# Substitutions at the interface of a minibinder and ribosome-binding factor A

The target was ribosome-binding factor A from the Patescibacteria group, or possibly one domain of it: MSRRIEQLNEQLKEQLANLIIKEVALDNGLITVCFVNCSTDLKHAKIAISILPDKFGPSVLKKLRKLSGLFSRELKNKLKIRQIPRFHWVLDKTESRAAEIEDIIKKIKEEEI

The starting design was a 69-residue minibinder: PDAYEEVLERAQKKTGSAKFKEYAAEIVKAAKEKGVSPAETEFYLLQLLNNPKNIDKAFRVIKRIIEEQ

Co-folded model of the target and the binder:
């Protein structure tokens, strides 16, 4: 990944985190931008978010998708760039991470005699 | 060192923030006591790390979830 794409990923991560704090209030919950991964043609960005507690995941994801146009407009103005990638929001769940690790361990054990 | 100490050490190396280091140690301690796995604990610490402007809230939400285990 080029240094320019890496810099854009970090700028989007920081700025999206700030916008989410401003635009999406959760009373006893937390929204985290875990990483941003732009495509090499800069037309698409995968935005991985974590939402605690997990039960808020679907509703927050729906709201983030609805706000994508607002975020794009705000970031274009703030970063002064000609093109903002289209955002593709994905959930990065705590339970799914632990389950992936447990599945890897289980597969290793099944290969033992 | 045990897996929780390794998780804490990796997380604390990512920033020099004293507040992050204090909160991370408390999260790891609570996670170990409640039986939250080292992998899940590390994911919580990444969420704390990625919320520097909201770190007090991030700590309270994460700690509450762990303690409700």
């Amino acid at each position: 990944m080029s240094r320019r794409i890496e810099q854009l990923n970090e700028q989007l991560k920081e700025q999206l985190a700030n916008l989410i704090i401003k635009e999406v209030a959760l009373d006893n919950g937390l929204i985290t931008v875990c990483f941003v991964n732009c495509s090499t043609d800069l037309k698409h960005a995968k935005i991985a978010i974590s939402i605690l507690p997990d039960k808020f995941g679907p509703s927050v994801l729906k709201k983030l998708r609805k706000l994508s146009g607002l975020f794009s407009r705000e970031l274009k103005n703030k970063l002064k760039i000609r093109q903002i990638p289209r955002f593709h929001w994905v959930l990065d769940k705590t339970e799914s991470r632990a389950a992936e690790i447990e599945d890897i361990i289980k597969k290793i054990k099944e290969e033992e005699i | 060192p045990d897996a929780y100490e390794e998780v804490l050490e990796r997380a604390q190396k990512k920033t020099g923030s004293a507040k992050f280091k204090e909160y991370a140690a408390e999260i790891v301690k609570a996670a170990k006591e409640k039986g939250v796995s080292p992998a899940e604990t590390e994911f919580y610490l990444l969420q704390l790390l990625n919320n520097p402007k909201n770190i007090d809230k991030a700590f309270r939400v994460i700690k509450r979830i762990i303690e409700e285990q």

The site centred on target strands bearing Leu30, Thr32, Ser50 and Leu52. Around them lay a helix carrying Lys13, Asn18 and Ile21, a loop from Leu26 to Gly29, and a helical region around Glu95. The binder faced this surface with helices 3 and 4 and their connecting loop. All structures and outcomes were computational predictions, and none was confirmed by experiment.

## Round 1. Asn50 to Tyr and Val61 to Met

In binder helix 3, Asn50 hydrogen-bonded to target Lys13 and rested against Thr32, while Val61 in helix 4 covered target Gly29 and Leu30. In terms of predicted binding, the pair was a large step backward from the starting design.

Tyr50 kept only the contact with target Thr32, and Met61 lay against target Asn28 and Gly29, away from Leu30. Losing that hydrophobic contact may have been costly, although the two substitutions could not be separated.

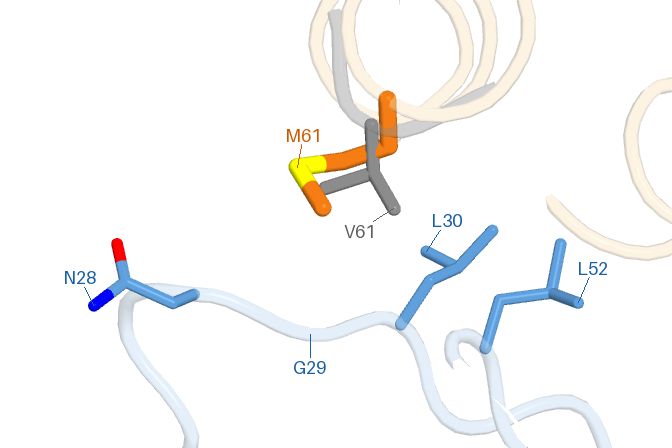
Val61 to Met beside target Asn28, Gly29 and Leu30, with the old side chain in gray, the new one in orange and target residues in blue. Dashes in these pictures mark polar contacts in a single prediction; the description keeps to bonds found in a majority of the models.

## Round 2. Leu46 to Arg and Lys53 to Asn

Leu46 in helix 3 had no persistent partner, and Lys53 in the binder loop leaned on target Asn18. The variant was predicted to be a stronger binder and became the best design so far.

Arg46 formed a salt bridge with target Glu95, and Asn53 hydrogen-bonded to target Asn18. Either the paired charges or the paired amides could have supplied the gain, and both substitutions were carried forward.

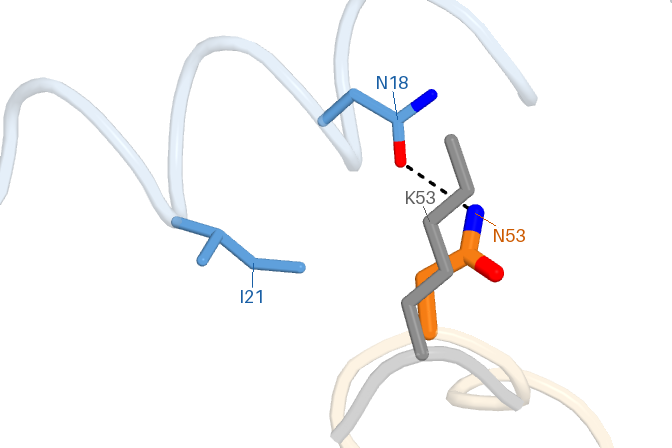
Lys53 to Asn, shown with target Asn18 and Ile21.

## Round 3. Arg46 to Glu and Asn51 to Ser

Arg46 paired with target Glu95, and Asn51 in the binder loop hydrogen-bonded to target Thr32. The substitutions weakened predicted binding and were discarded.

Glu46 found another salt bridge, with target Arg97, but Ser51 only grazed target Leu30 and Thr32, probably being too short to keep the hydrogen bond. Binder Phe43, Gln47 and Arg60 also lost contacts, so the cost may have been distributed.

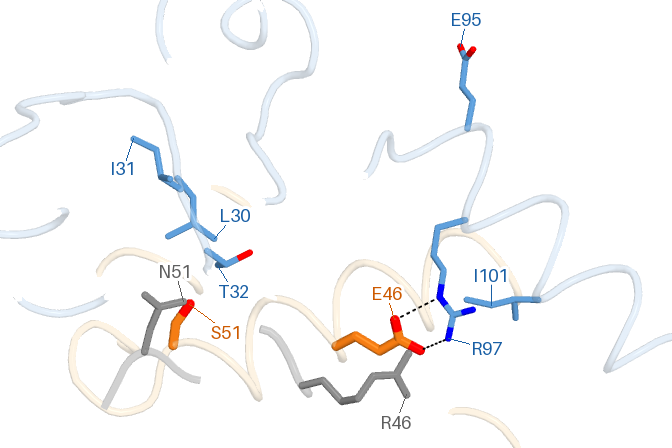
Asn51 to Ser and Arg46 to Glu, with target Leu30, Thr32, Glu95 and Arg97.

## Round 4. Tyr44 to Met and Gln47 to Thr

Within helix 3, Tyr44 lay against target Leu52, and Gln47 hydrogen-bonded to target Thr32 and Glu95. With these substitutions, the binder was expected to bind less tightly than the best design so far.

Met44 made no lasting contact, and Thr47 scarcely reached the target strands. Both the broad aromatic ring and the long amide side chain had plausibly filled space that their replacements left open.

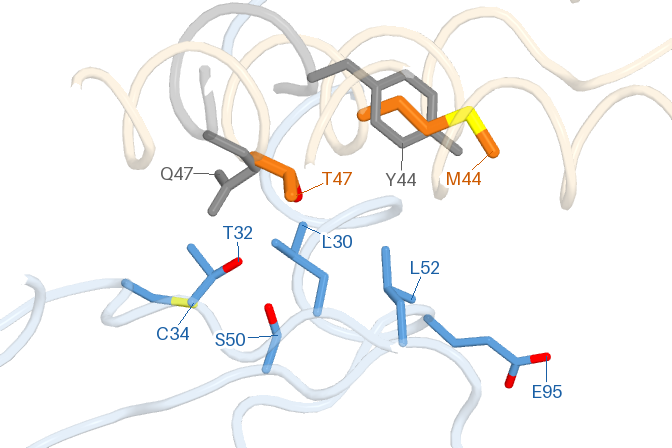
Gln47 to Thr and Tyr44 to Met, with target Thr32, Ser50, Leu52 and Glu95.

## Round 5. Asn51 to Phe and Arg60 to His

Asn51 hydrogen-bonded to target Thr32, and Arg60 in helix 4 to the backbone of target Asp27. The computed verdict on this variant was that it strongly destabilized binding.

No reliable bound arrangement emerged, so new contacts could not be assigned. A phenyl ring cannot reproduce the hydrogen bonding of an amide and may also have crowded the strand, though a contribution from His60 remained possible.

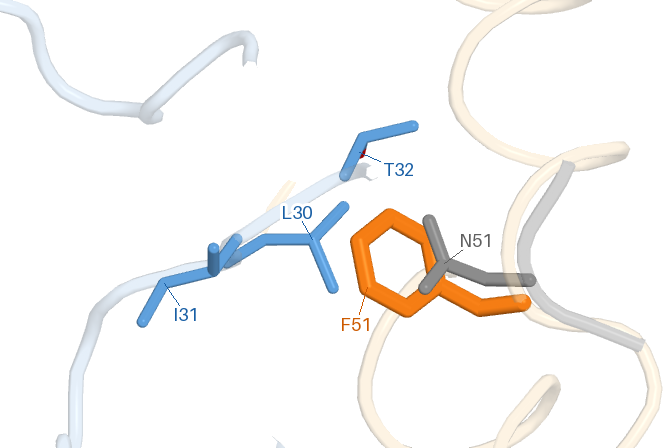
Asn51 to Phe, laid onto the earlier design's pose beside target Leu30, Ile31 and Thr32.

## Round 6. Gln47 to Ala and Asn51 to Met

Both original binder residues hydrogen-bonded to target Thr32, and Gln47 also to target Glu95. For predicted binding, replacing them was a major setback relative to the best design so far.

The binder could not be placed with confidence. Neither new side chain offered an amide to the threonine hydroxyl, which suggested that a polar anchor had been removed.

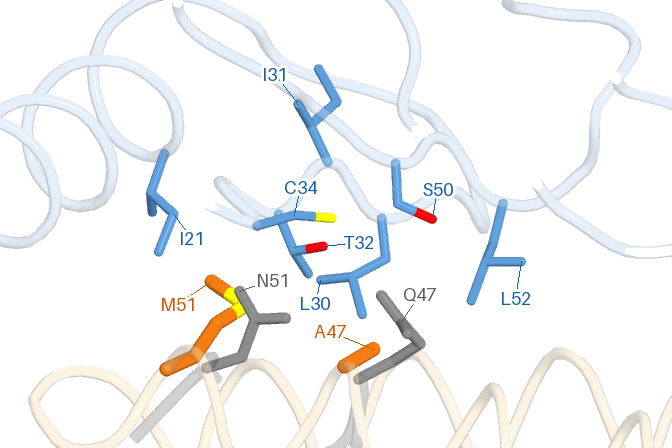
Gln47 to Ala and Asn51 to Met, with target Leu30, Thr32, Ser50 and Leu52.

## Round 7. Phe43 to Tyr and Ile62 to Ala

Phe43 in helix 3 rested on target Leu52 and Glu95, while Ile62 in helix 4 brushed target Leu30 and Leu52. The variant was modelled as a weaker binder than the best design so far.

Tyr43 kept its packing and added a hydrogen bond to target Ser50, whereas Ala62 lost touch with the target and binder Arg60 released target Asp27. The new bond may have been outweighed by the cost of burying a hydroxyl or by poorer packing around the small alanine.

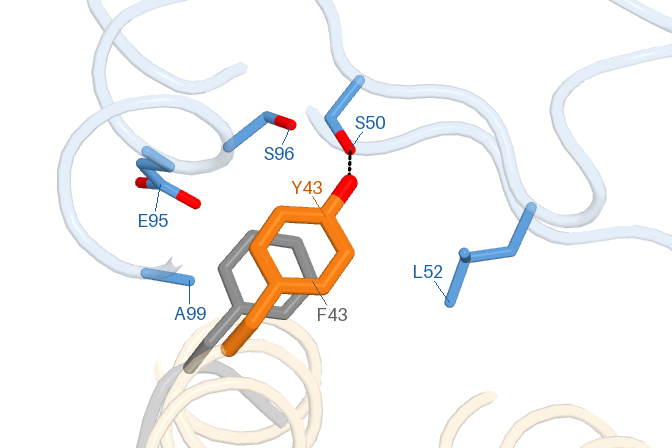
Phe43 to Tyr among target Ser50, Leu52 and Glu95.

## Round 8. Arg46 to Tyr and Ile62 to Lys

Arg46 held the salt bridge to target Glu95, and Ile62 lay at the margin of target Leu30 and Leu52. Together the substitutions greatly weakened predicted binding.

The modelled complex was too uncertain for contacts to be read. Tyrosine lacked the charge for a salt bridge, and lysine probably brought a charge into hydrophobic surroundings, so either could have been responsible.

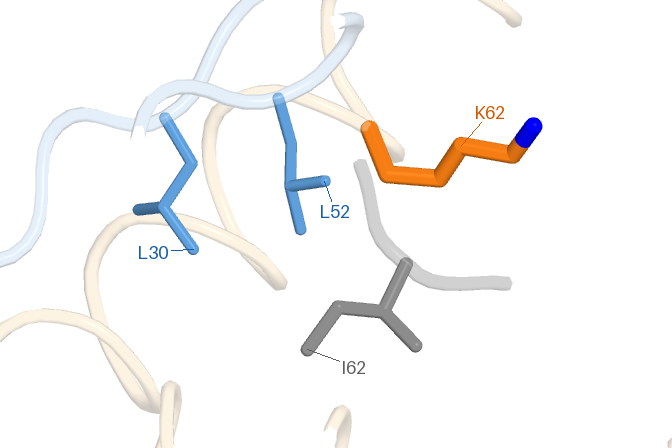
Ile62 to Lys, superimposed on the earlier design's pose near target Leu30 and Leu52.

## Round 9. Gln47 to His and Ile65 to Glu

Gln47 hydrogen-bonded to target Thr32 and Glu95, and Ile65 in helix 4 covered target Leu52 and Pro53. The variant was expected to bind about as tightly as the best design so far, which was retained.

His47 packed across the target strands and hydrogen-bonded to Thr32 and Ser50, while Glu65 touched only target Pro53. Histidine apparently could serve the polar role of glutamine, although a gain there might have masked a loss at position 65. The bond from binder Arg60 to target Asp27 disappeared again, suggesting that it mattered little.

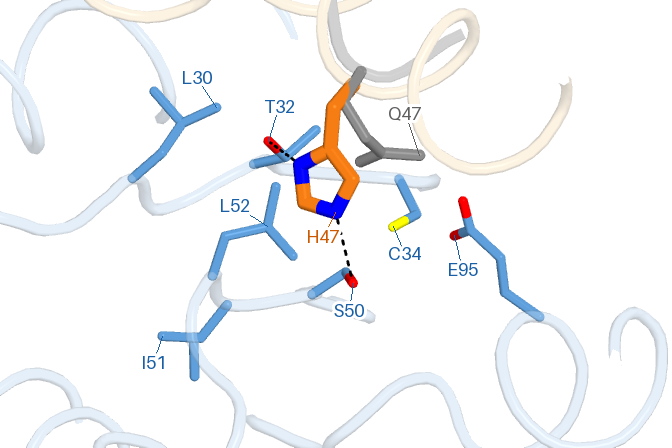
Gln47 to His over target Leu30, Thr32, Ser50 and Leu52.

## Round 10. Glu40 to Met and Asn50 to Leu

Glu40 in helix 3 had no stable contact at this stage, and Asn50 engaged target Lys13 and Thr32. The prediction classed this pair as stabilizing for binding, and the variant became the best design so far.

Met40 settled against target Ala99, Leu50 stayed on target Thr32 without the bond to Lys13, and Arg46 added packing against target Glu95. More nonpolar contact was a likely cause, perhaps helped by removing a negative charge near an acidic target helix.

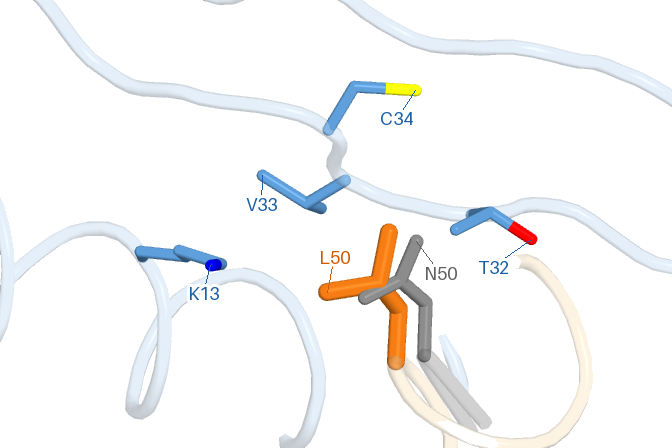
Asn50 to Leu, with target Lys13, Thr32, Val33 and Cys34.

## Round 11. Phe43 to Val and Phe59 to Arg

Phe43 lay against target Glu95, whereas Phe59 in helix 4 had no regular contact with the target. In predicted binding, the variant fell far behind the best design so far.

No dependable pose was obtained, leaving no contacts to explain the result. If Phe59 supported the binder's own core, a charged replacement could have disturbed the fold.

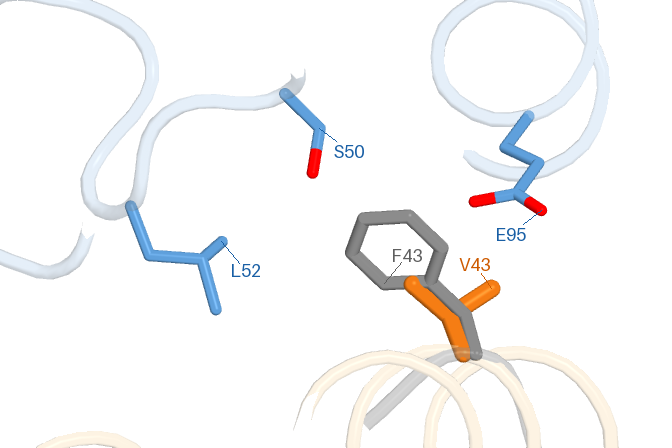
Phe43 to Val, overlaid on the earlier design's pose with target Ser50, Leu52 and Glu95.

## Round 12. Asn51 to Asp and Ile62 to Val

Asn51 hydrogen-bonded to target Thr32, and Ile62 lightly touched target Leu30 and Leu52. This variant was predicted to be a much weaker binder.

Asp51 only skimmed target Thr32, and Val62 only target Leu52. Binder Gln47, Asn53 and Asn54 also lost interactions with target Thr32, Asn18 and Ile21, respectively. Aspartate resembles asparagine in shape but is charged and lacks its hydrogen-bond donor, so the amide probably helped to seat this whole region, though its effect was not isolated.

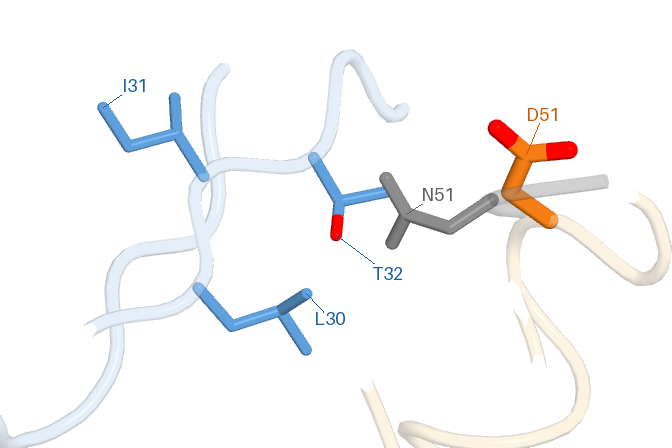
Asn51 to Asp next to target Leu30, Ile31 and Thr32.

## Round 13. Gly35 to Ala and Val61 to Ser

Gly35, in a binder loop, made no sustained contact, while Val61 sat on target Gly29 and Leu30. The substitutions sharply reduced modelled binding.

Ala35 gained no partner. Ser61 hydrogen-bonded to the backbone of target Gly29 but lost Leu30, which binder Ile62 now contacted. As in round 1, the result suggested that a compact hydrophobic residue suited position 61, although replacing glycine might also have strained the loop.

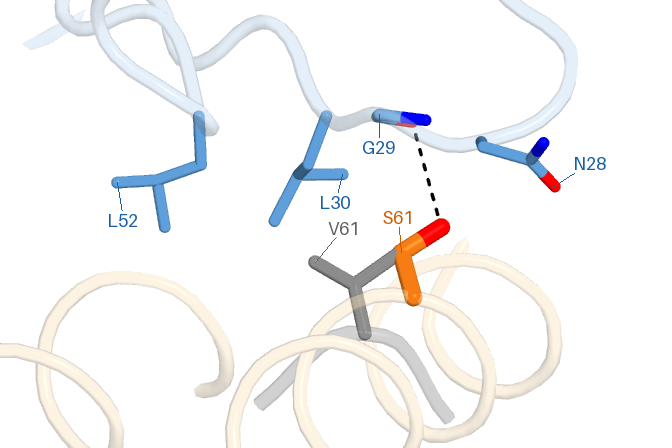
Val61 to Ser beside target Asn28, Gly29 and Leu30.

## Round 14. Phe43 to Val and Leu50 to Asn

Phe43 contacted target Glu95, and Leu50 contacted target Thr32. With both replaced, the binder was expected to bind less tightly.

Val43 touched target Glu95 and Ser96. Asn50 recovered its bond to target Lys13 but left Thr32, to which binder Gln47 also lost its hydrogen bond. Contact with that threonine therefore seemed more valuable than the bond to lysine. Since Val43 allowed a bound pose here, Phe59 to Arg probably contributed to the larger loss in round 11.

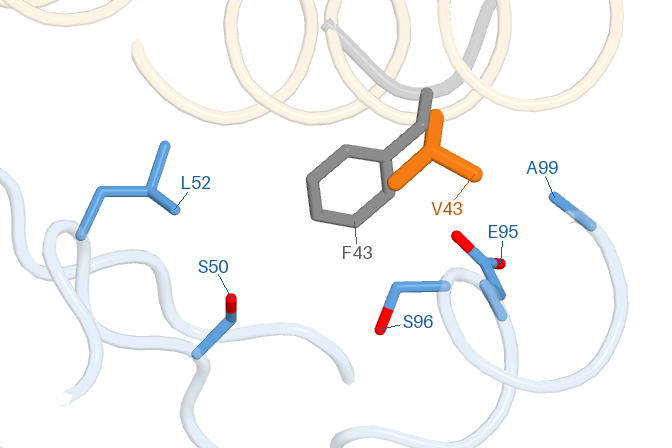
Phe43 to Val, with target Leu52, Glu95, Ser96 and Ala99.

## Round 15. Tyr44 to Ile and Lys57 to Val

Tyr44 rested on target Leu52, and Lys57 in helix 4 hydrogen-bonded to the backbone of target Leu26 and Gly29. The pair was computed to be strongly destabilizing for binding.

Ile44 still met target Leu52, but Val57 merely grazed target Ile21, and the hydrogen bond to target Asn18 passed from binder Asn53 to Asn54. The likeliest cause was the loss of lysine's long, amine-tipped side chain, which could reach the carbonyls of the target loop.

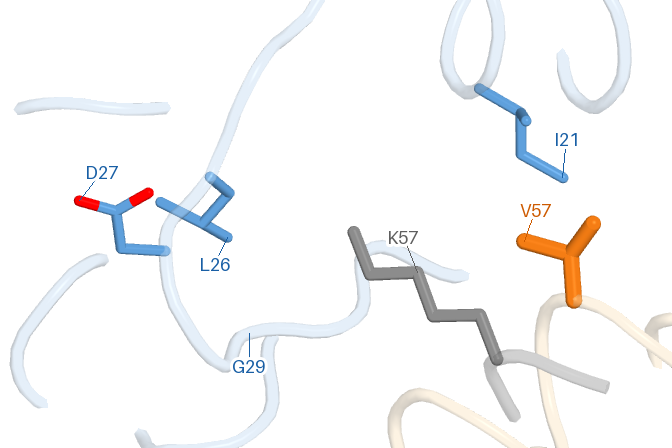
Lys57 to Val, with target Ile21, Leu26, Asp27 and Gly29.

## Round 16. Met40 to Ala and Phe43 to Asn

Met40 lay against target Ala99, and Phe43 against target Glu95. In terms of predicted binding, the substitutions were a step backward from the best design so far.

Neither smaller residue maintained contact with the target, and binder Arg46 lost both its packing and its salt bridge with target Glu95. The two bulky side chains had probably helped to hold helix 3 against that target helix.

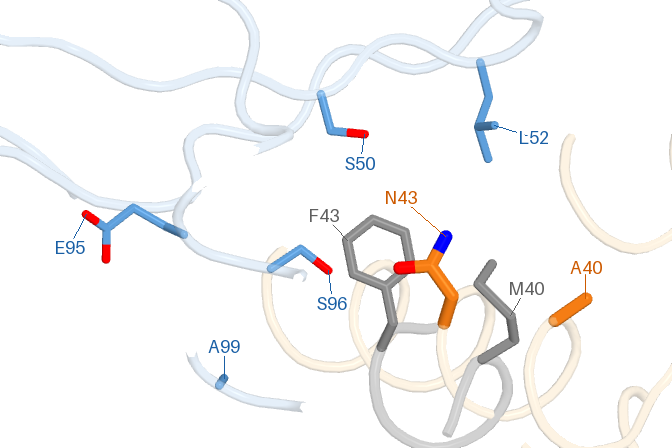
Phe43 to Asn and Met40 to Ala, with target Leu52, Glu95 and Ala99.

## The final design and the preferences of the target

The best design overall arose in round 10 and was predicted to bind far better than the starting design, with a confidently modelled interface. It combined Glu40 to Met, Leu46 to Arg, Asn50 to Leu and Lys53 to Asn.

Its sequence was: PDAYEEVLERAQKKTGSAKFKEYAAEIVKAAKEKGVSPAMTEFYLRQLLLNPNNIDKAFRVIKRIIEEQ

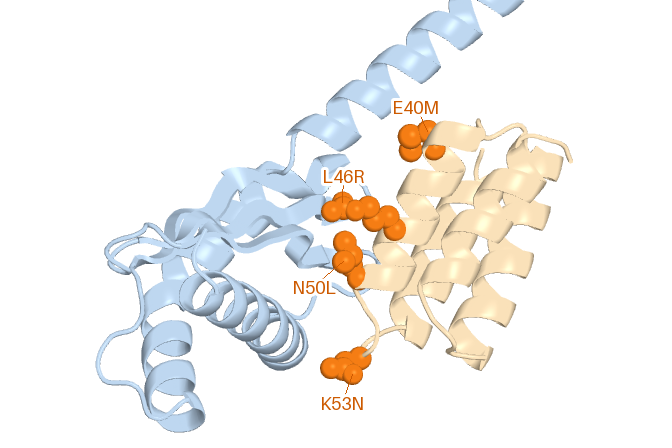
The whole final complex, with the target in pale blue, the binder in pale orange and side chains that differ from the start as orange spheres.

Because substitutions came in pairs, preferences at single positions remained inferences. At the centre of the site, the predictions favored hydrogen-bonding partners for target Thr32: asparagine at binder position 51 and glutamine, or possibly histidine, at 47. Around these they favored largely nonpolar packing, with binder Leu50 on target Thr32, binder Val61 on target Gly29 and Leu30, and binder Tyr44 on target Leu52. At the edges, they favored binder Met40, Phe43 and a positively charged Arg46 against the target helix bearing Glu95 and Ala99, together with binder Asn53 at target Asn18 and binder Lys57 at the backbone of the target loop.

The predictions disfavored variants that replaced binder Asn51 or Arg46, shortened the side chains at 43 or 57, put alanine or threonine at 47, or made position 61 longer or polar. They also disfavored variants altering binder Phe59 or Ile62, which had little contact with the target but may have supported the fold. A new hydrogen bond or salt bridge did not reliably improve predicted binding when existing packing was lost along with it.